# A minibinder along the edge of a leucine-rich repeat protein

The starting design was an 83-residue minibinder that lay along a strand of its target, a leucine-rich repeat sequence from Rubripirellula lacrimiformis. All structures and outcomes described here were computed, and none was checked by experiment.

Target sequence: MNKSQRLRYLASAIEGSGAKANDAYGIDAHESQLADRHVVALAGWADLQFLIANFSRITNFSLPLICEFGRLTDLAIGGTRITDSAIRSAKFPDSITHLSLSDIPLTESSVENIR

Starting binder: MLFSGEYLFLIVKKLDDGKIIIIFVKDGKLKVRIGDKEYEATEDDDYFYLENDKGEKIKISIDYLMSDYDKRWLRRILKRLRR

Folding the sequences together gives this model.
Amino acid sequence: MNKSQRLRYLASAIEGSGAKANDAYGIDAHESQLADRHVVALAGWADLQFLIANFSRITNFSLPLICEFGRLTDLAIGGTRITDSAIRSAKFPDSITHLSLSDIPLTESSVENIR
Amino acid sequence: MLFSGEYLFLIVKKLDDGKIIIIFVKDGKLKVRIGDKEYEATEDDDYFYLENDKGEKIKISIDYLMSDYDKRWLRRILKRLRR
């Protein structure tokens, strides 16, 4: 899939959310209407490298799907409906080098799961 | 069930050498962990100023560690805590 085709795929998956496909590998959805249905639509995209979803509408349902993006390096999910219990059980991909959990109250168990 | 404090802000940054830096707010205090060492932190617009209980001092660029989104949320959290 070439760059233009990837951008069209990403734009179609996030249509109506207010999120932007910044390039062929990333989604900027901060303070957007991005919801679980858009994450489901993205599930066929194996090459996603960054997802900036702070203060979007995603919930715990999306987190396992997000963790299946095996090339994801940057993930921000603070200020969403994702909670400590989902973070505590999540299997974050080893590719992540930047994880932002701003404005989610976390217990020590979740912090230990992230390290 | 036994913890009284919560982590209200947490950034995990993994460096190329495998070292992990964690920037967080817990129990009303901004802290940074670098590897197994933990520092109290203060900040200006450009830098974190880290100091541990042995008097070791480190200055590190905020832009190196966090995005503009992270900076905005840290500012909100700290404003709420420092009222």

The binder's first strand and the loop before it, from Tyr7 to Lys14, formed backbone hydrogen bonds with the target between Thr97 and Leu106. Binder Leu10 rested against target Leu101, Leu106 and Val111. A binder helix supplied further contacts, with Asp70 hydrogen-bonded to target His98 and Ser100, and Trp73 against target Phe55 and Ser102.

Each step introduced mutations into the best binder so far, called the parent.

## The paired strand and its surroundings

The first step made Ile11Leu, predicted to be about as good a binder as the parent. Isoleucine, in the first strand, had leaned on target Ser100. Leucine also reached target His98, while binder Trp73 lost its contact with target Ser102. This exchange between similar hydrophobic side chains was not kept.

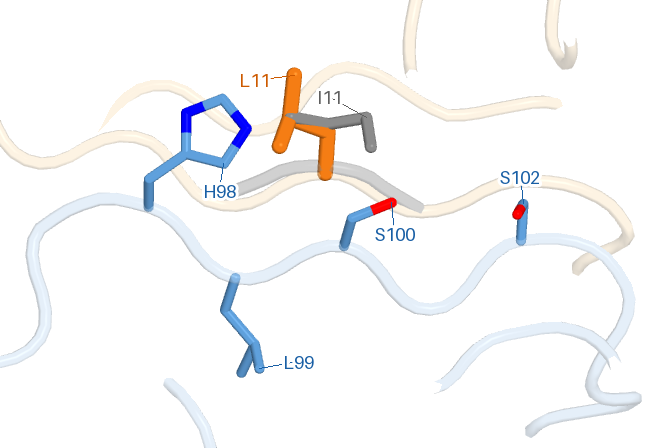
Ile11Leu is shown with the old side chain in gray, the new one in orange, and target His98, Leu99, Ser100 and Ser102 in blue. Throughout, dashed lines are the polar contacts of just the one model drawn; the text counts only contacts that most of the models share.

There was reason to expect that Glu6Asp made binding neither stronger nor weaker. The loop glutamate had only grazed target Pro105 and Leu106, and aspartate grazed Leu106 alone. Shortening so peripheral a side chain while preserving its charge presumably disturbed little, and the parent stood.

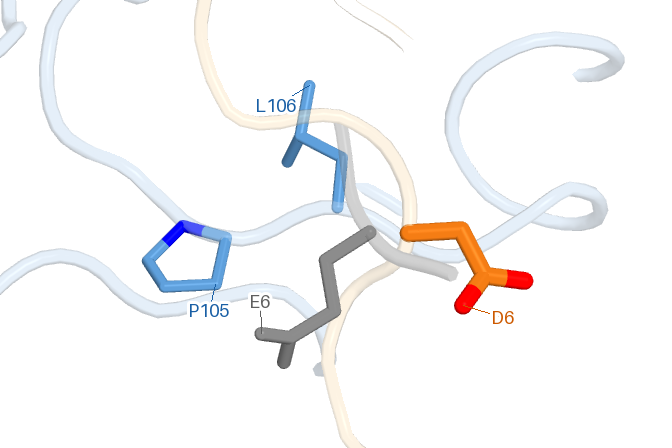
Glu6Asp is shown beside target Pro105 and Leu106.

With Ile11Thr + Tyr69Ser in place, the binder was predicted to bind worse. Threonine merely brushed the target strand where isoleucine had packed, and serine gave up the helix tyrosine's hydrogen bond and packing with target His30. Binder Tyr7 also lost its backbone bond to target Leu106 and its packing against Glu108. Either smaller side chain could have been responsible, and both were discarded.

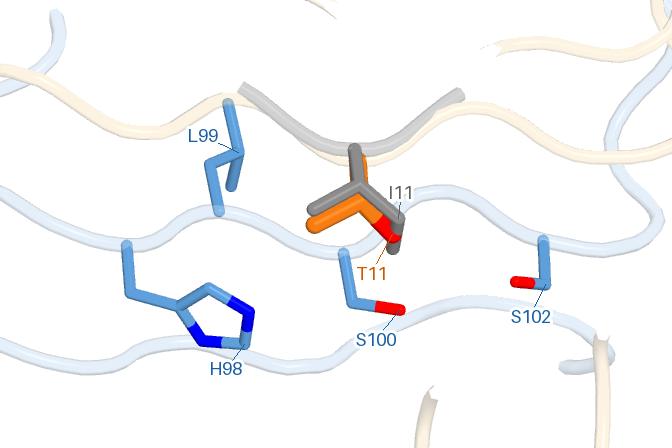
Ile11Thr is shown with target His98, Leu99, Ser100 and Ser102.

For the Lys14Glu variant, modelled binding deteriorated. The contacts did not explain this, since both residues lay against target Thr97 and bonded to its backbone. A negative charge may have been unwelcome near target Asp94. Lysine was retained.

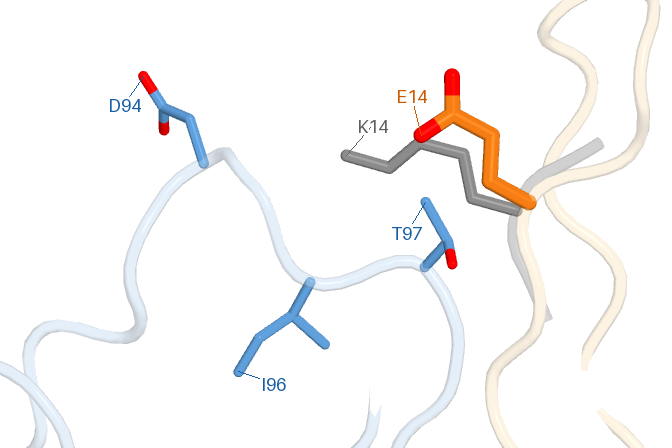
Lys14Glu is shown near target Asp94, Ile96 and Thr97.

In essence, Lys14Ile + Met66Glu left predicted binding where it was. Isoleucine preserved the contacts with target Thr97. Glu66 packed against and hydrogen-bonded to target His98, which methionine had hardly reached, but it also approached the like charge of target Asp74. Binder Asp70 switched a hydrogen bond from target His98 to Ser102. Position 14 seemed able to do without a positive charge, although the second mutation could have masked a cost. Neither was adopted.

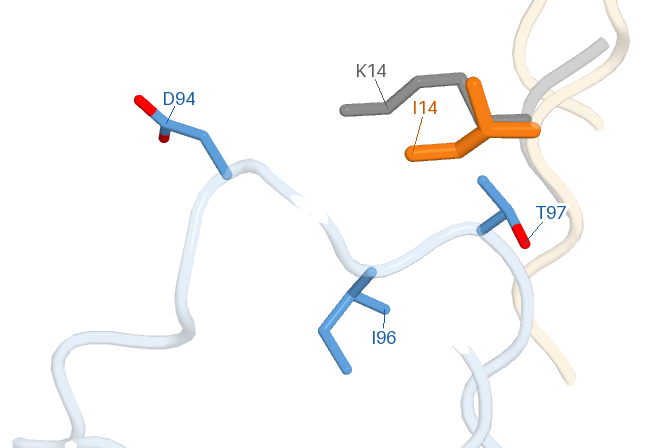
Lys14Ile is shown near target Asp94, Ile96 and Thr97.

## The hydrophobic patch and the periphery

Versus the parent, Phe3Tyr was computed to be an about equally good binder. Neither ring made a lasting contact with the target, so the added hydroxyl had no evident partner there. Binder Trp73 again slipped from target Ser102, and the parent was unchanged.

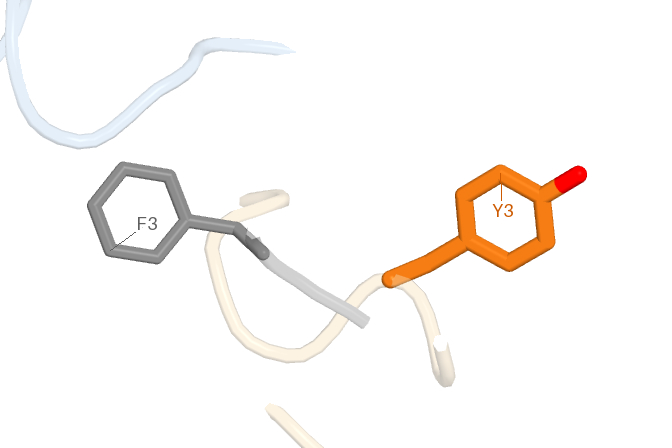
Phe3Tyr is shown with the old binder laid onto the new pose and no target residue near enough to draw.

Glu6Lys + Leu10Glu was expected to weaken binding. The variant could not be placed reliably on the target, so its contacts were unknown. In the parent, Glu6 had been marginal, whereas Leu10 had nestled against target Leu101, Leu106 and Val111. Burying a carboxylate among such residues is costly, which made Leu10Glu the likelier cause, though it was not tested alone. The pair was dropped.

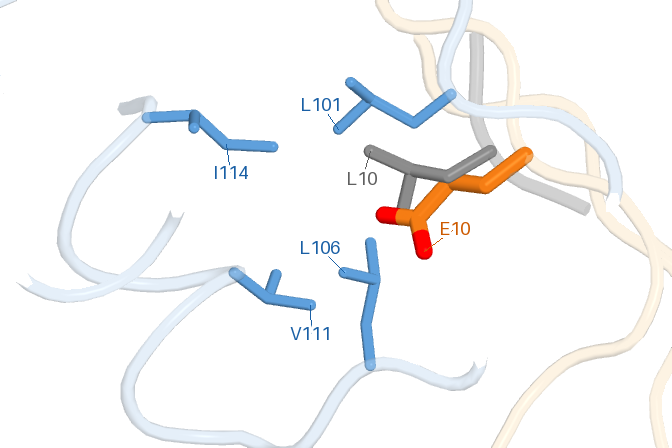
Leu10Glu is shown with target Leu101, Leu106, Val111 and Ile114.

With Arg33Lys in place, the binder was modelled as binding much the same. Arginine, in the third strand, had sat close to the like charge of target Arg115. Lysine avoided that encounter but found no steady partner of its own, and it was not kept.

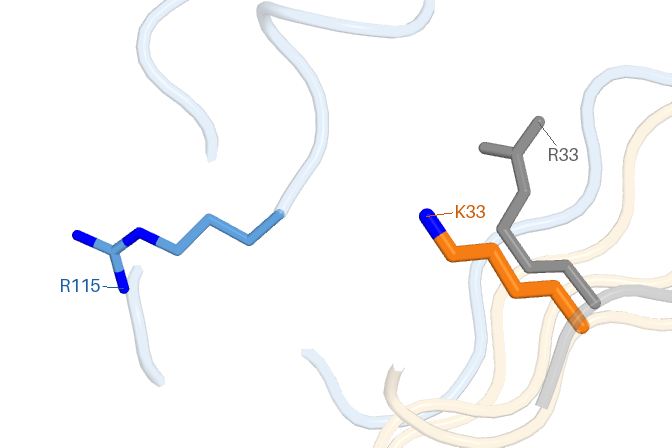
Arg33Lys is shown beside target Arg115.

## The loop, the strand and the helix flank

For the Tyr7Ile + Trp73Arg variant, predicted binding improved. Isoleucine kept the backbone bond to target Leu106 and the packing against Leu106, Glu108 and Val111, while giving up tyrosine's contact with Thr107 and hydrogen bond to Glu108. On the helix, arginine traded tryptophan's packing for a salt bridge with target Asp103. Binder Leu10 now reached target Ile114, binder Val12 met target Leu99, and binder Lys14 bonded to the backbone of target Asp94. The charge pair and a better seated strand may both have helped, but the credit could not be divided. This variant became the parent.

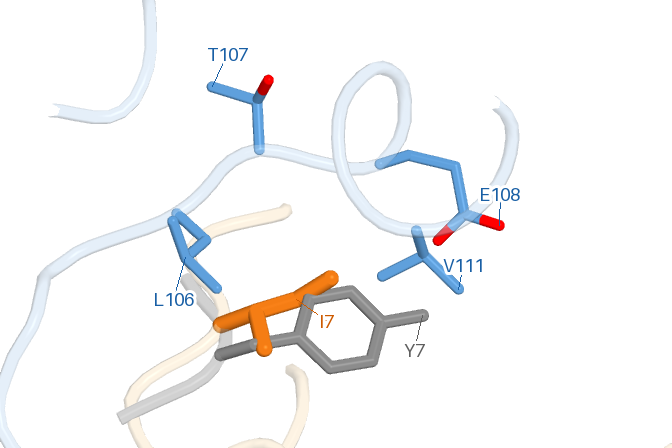
Tyr7Ile is shown with target Leu106, Thr107, Glu108 and Val111.

In the next step, Leu8Pro pushed computed binding sharply upward. In the parent, leucine had only skimmed target Asp103 and Ile104. Proline restored a backbone hydrogen bond to Asp103 seen in the starting design, although binder Ile7 lost touch with target Val111. Proline can accept such a bond through its carbonyl, and its ring restricts the backbone, so it may have held the loop in a shape suited to pairing. The mutation was carried forward.

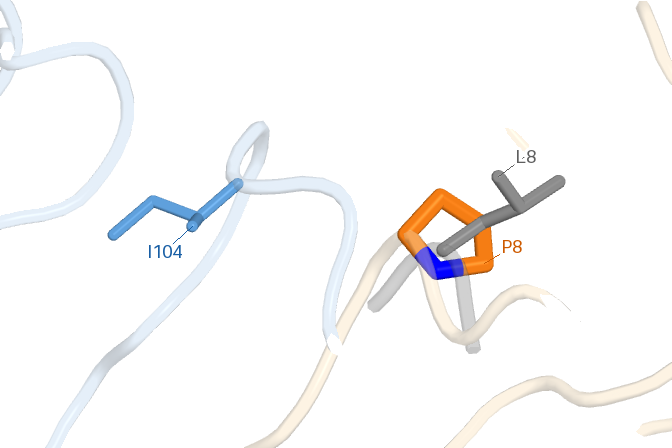
Leu8Pro is shown beside target Ile104.

Versus this parent, Ile7Thr + Ile20Gln was predicted to be the weaker binder. Threonine kept the backbone bond to target Leu106 but no longer packed against it, while glutamine lay against target Arg115 as isoleucine had. Binder Arg33 lost a salt bridge it had by then formed with target Glu108, and came near Arg115. Poorer packing and charge repulsion were both plausible causes, and neither mutation was kept.

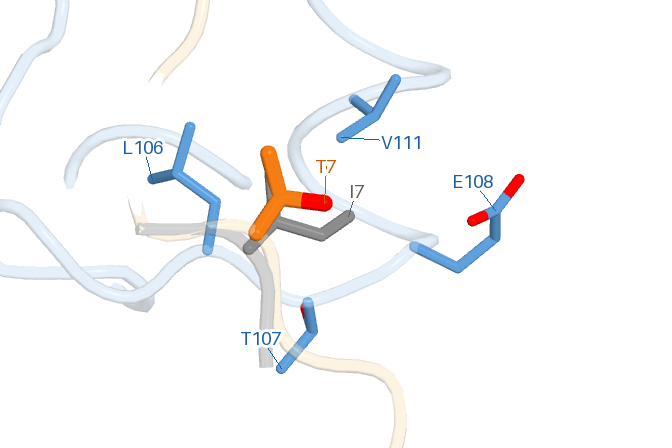
Ile7Thr is shown with target Leu106, Thr107, Glu108 and Val111.

Ile11Leu, tried again on the current parent, was expected to make binding weaker. As before, leucine added target His98 to the contact with Ser100, and this time binder Ile7 gained a contact with target Thr107. These gains did not account for the result, but the step showed that a mutation tolerated in one background could be costly in another. Isoleucine stayed.

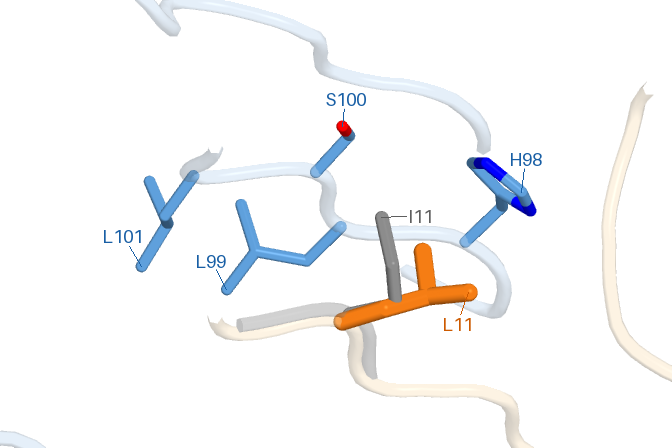
Ile11Leu is shown against target His98, Leu99, Ser100 and Leu101.

With Leu65Thr in place, the binder was predicted to bind about the same. Both side chains, in a loop ahead of the helix, scarcely reached target His98. Binder Ile7 gained packing with target Thr107, and the backbone of binder Gly35 bonded to target Arg115, without evident benefit. The parent was retained.

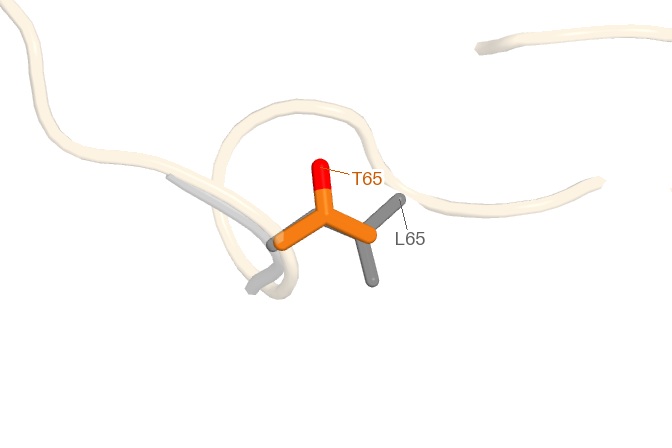
Leu65Thr is shown with no target residue close enough to draw.

## The outer strands and the loop

For the Arg33Ile variant, modelled binding improved. Arginine's salt bridge with target Glu108 gave way to isoleucine packing against target Arg115. Binder Ile22 also settled against Arg115, and binder Ile7 and Lys26 against target Glu108. An uncharged side chain can lie along an arginine's hydrocarbon stem without repulsion, and this closer fit may have outweighed the lost bridge. The variant became the parent.

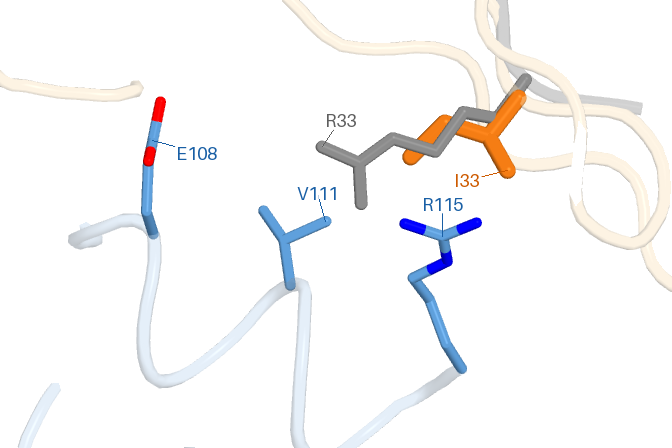
Arg33Ile is shown with target Glu108, Val111 and Arg115.

Overall, Phe24Leu + Ile33Tyr moved predicted binding neither up nor down. Leucine, in the second strand, reached target Val111, whereas phenylalanine had made no persistent contact. Tyrosine, however, only brushed target Arg115, and binder Leu10 lost target Val111 and Ile114. Binder Tyr69 gained a hydrogen bond to target Glu31. Gains and losses perhaps cancelled, and the parent stood.

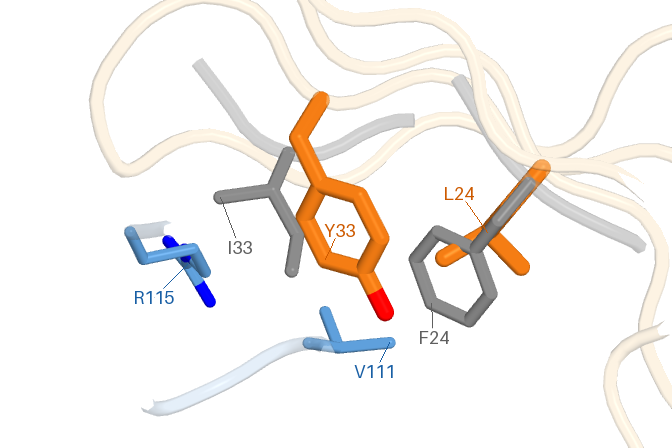
Phe24Leu and Ile33Tyr are shown with target Val111 and Arg115.

Versus the parent, Pro8Glu + Lys37Tyr was computed to be the weaker binder. Glutamate lacked proline's backbone bond to target Asp103 and only grazed Ser102 and Ile104. Tyrosine, in the fourth strand, just reached target Arg115, where lysine had held no steady contact. Binder Glu6 also left target Pro105, and binder Arg73 left target Ser102. The result fitted a structural role for proline without isolating it, and both mutations were set aside.

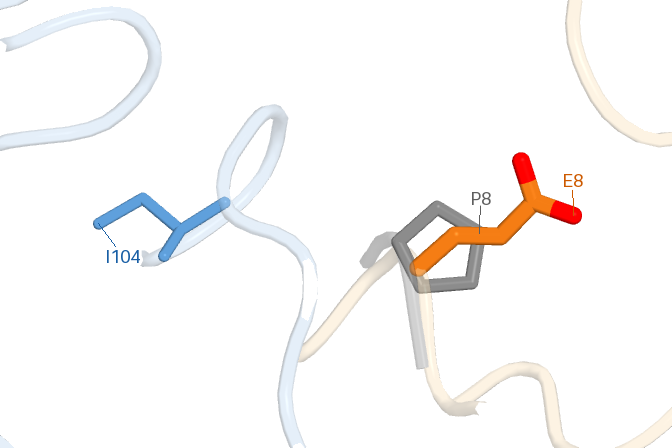
Pro8Glu is shown beside target Ile104.

Ile7Val + Ile11Arg pushed predicted binding steeply downward. Valine kept the backbone bond to target Leu106 and the packing with Leu106 and Thr107, exchanging Glu108 for Val111. Arginine kept target Ser100, added His98 and bonded to the backbone of Leu99, while binder Glu6 lost target Pro105. These contacts did not explain so large a fall. Confining a long, charged side chain at position 11 was one possible cause, and the parent was retained.

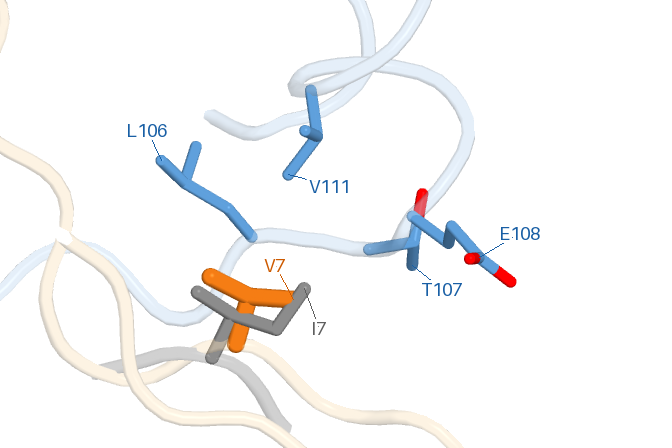
Ile7Val is shown with target Leu106, Thr107, Glu108 and Val111.

## The interface as a whole

The best design carried Tyr7Ile + Leu8Pro + Arg33Ile + Trp73Arg. It was predicted to bind far better than the starting design, and its interface was modelled with confidence.

Final binder: MLFSGEIPFLIVKKLDDGKIIIIFVKDGKLKVIIGDKEYEATEDDDYFYLENDKGEKIKISIDYLMSDYDKRRLRRILKRLRR

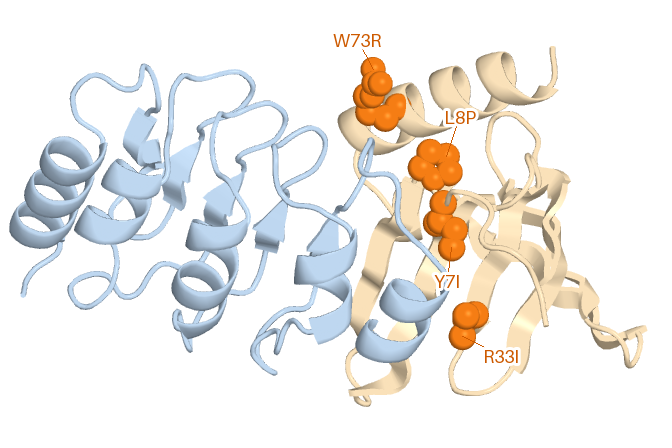
The final complex is shown with the target in pale blue, the binder in pale orange and the side chains that differ from the start as orange spheres.

The predictions favored a binder that paired its backbone with the target's edge, through binder positions 7, 8, 10, 12 and 14. Proline at 8 gave the clearest single gain. Hydrophobic side chains accompanied the pairing, with Ile7 against target Leu106, Val12 against target Leu99, and Leu10 in the patch formed by target Leu101, Leu106, Val111 and Ile114. At binder position 11, over target Ser100, no variant bettered isoleucine.

Around this core, the favored design placed the uncharged Ile22 and Ile33 against target Arg115. It met the target's acidic residues with basic ones: binder Lys26 at Glu108, and binder Arg73, never tested alone, at Asp103. On the helix, Asp70 supplied a hydrogen bond to target Ser100 and Tyr69 lay against target Asn54.

The predictions disfavored glutamate at binder position 14 and, in the later background, leucine at 11. With less certainty, because the mutations came in pairs, they also argued against glutamate at 8 or 10, threonine at 7 or 11, and arginine at 11. Changes at the peripheral positions 3, 6 and 65, made singly, mattered little. Above all, they favored keeping the backbone pairing intact, with a restrained loop and hydrophobic packing beside it.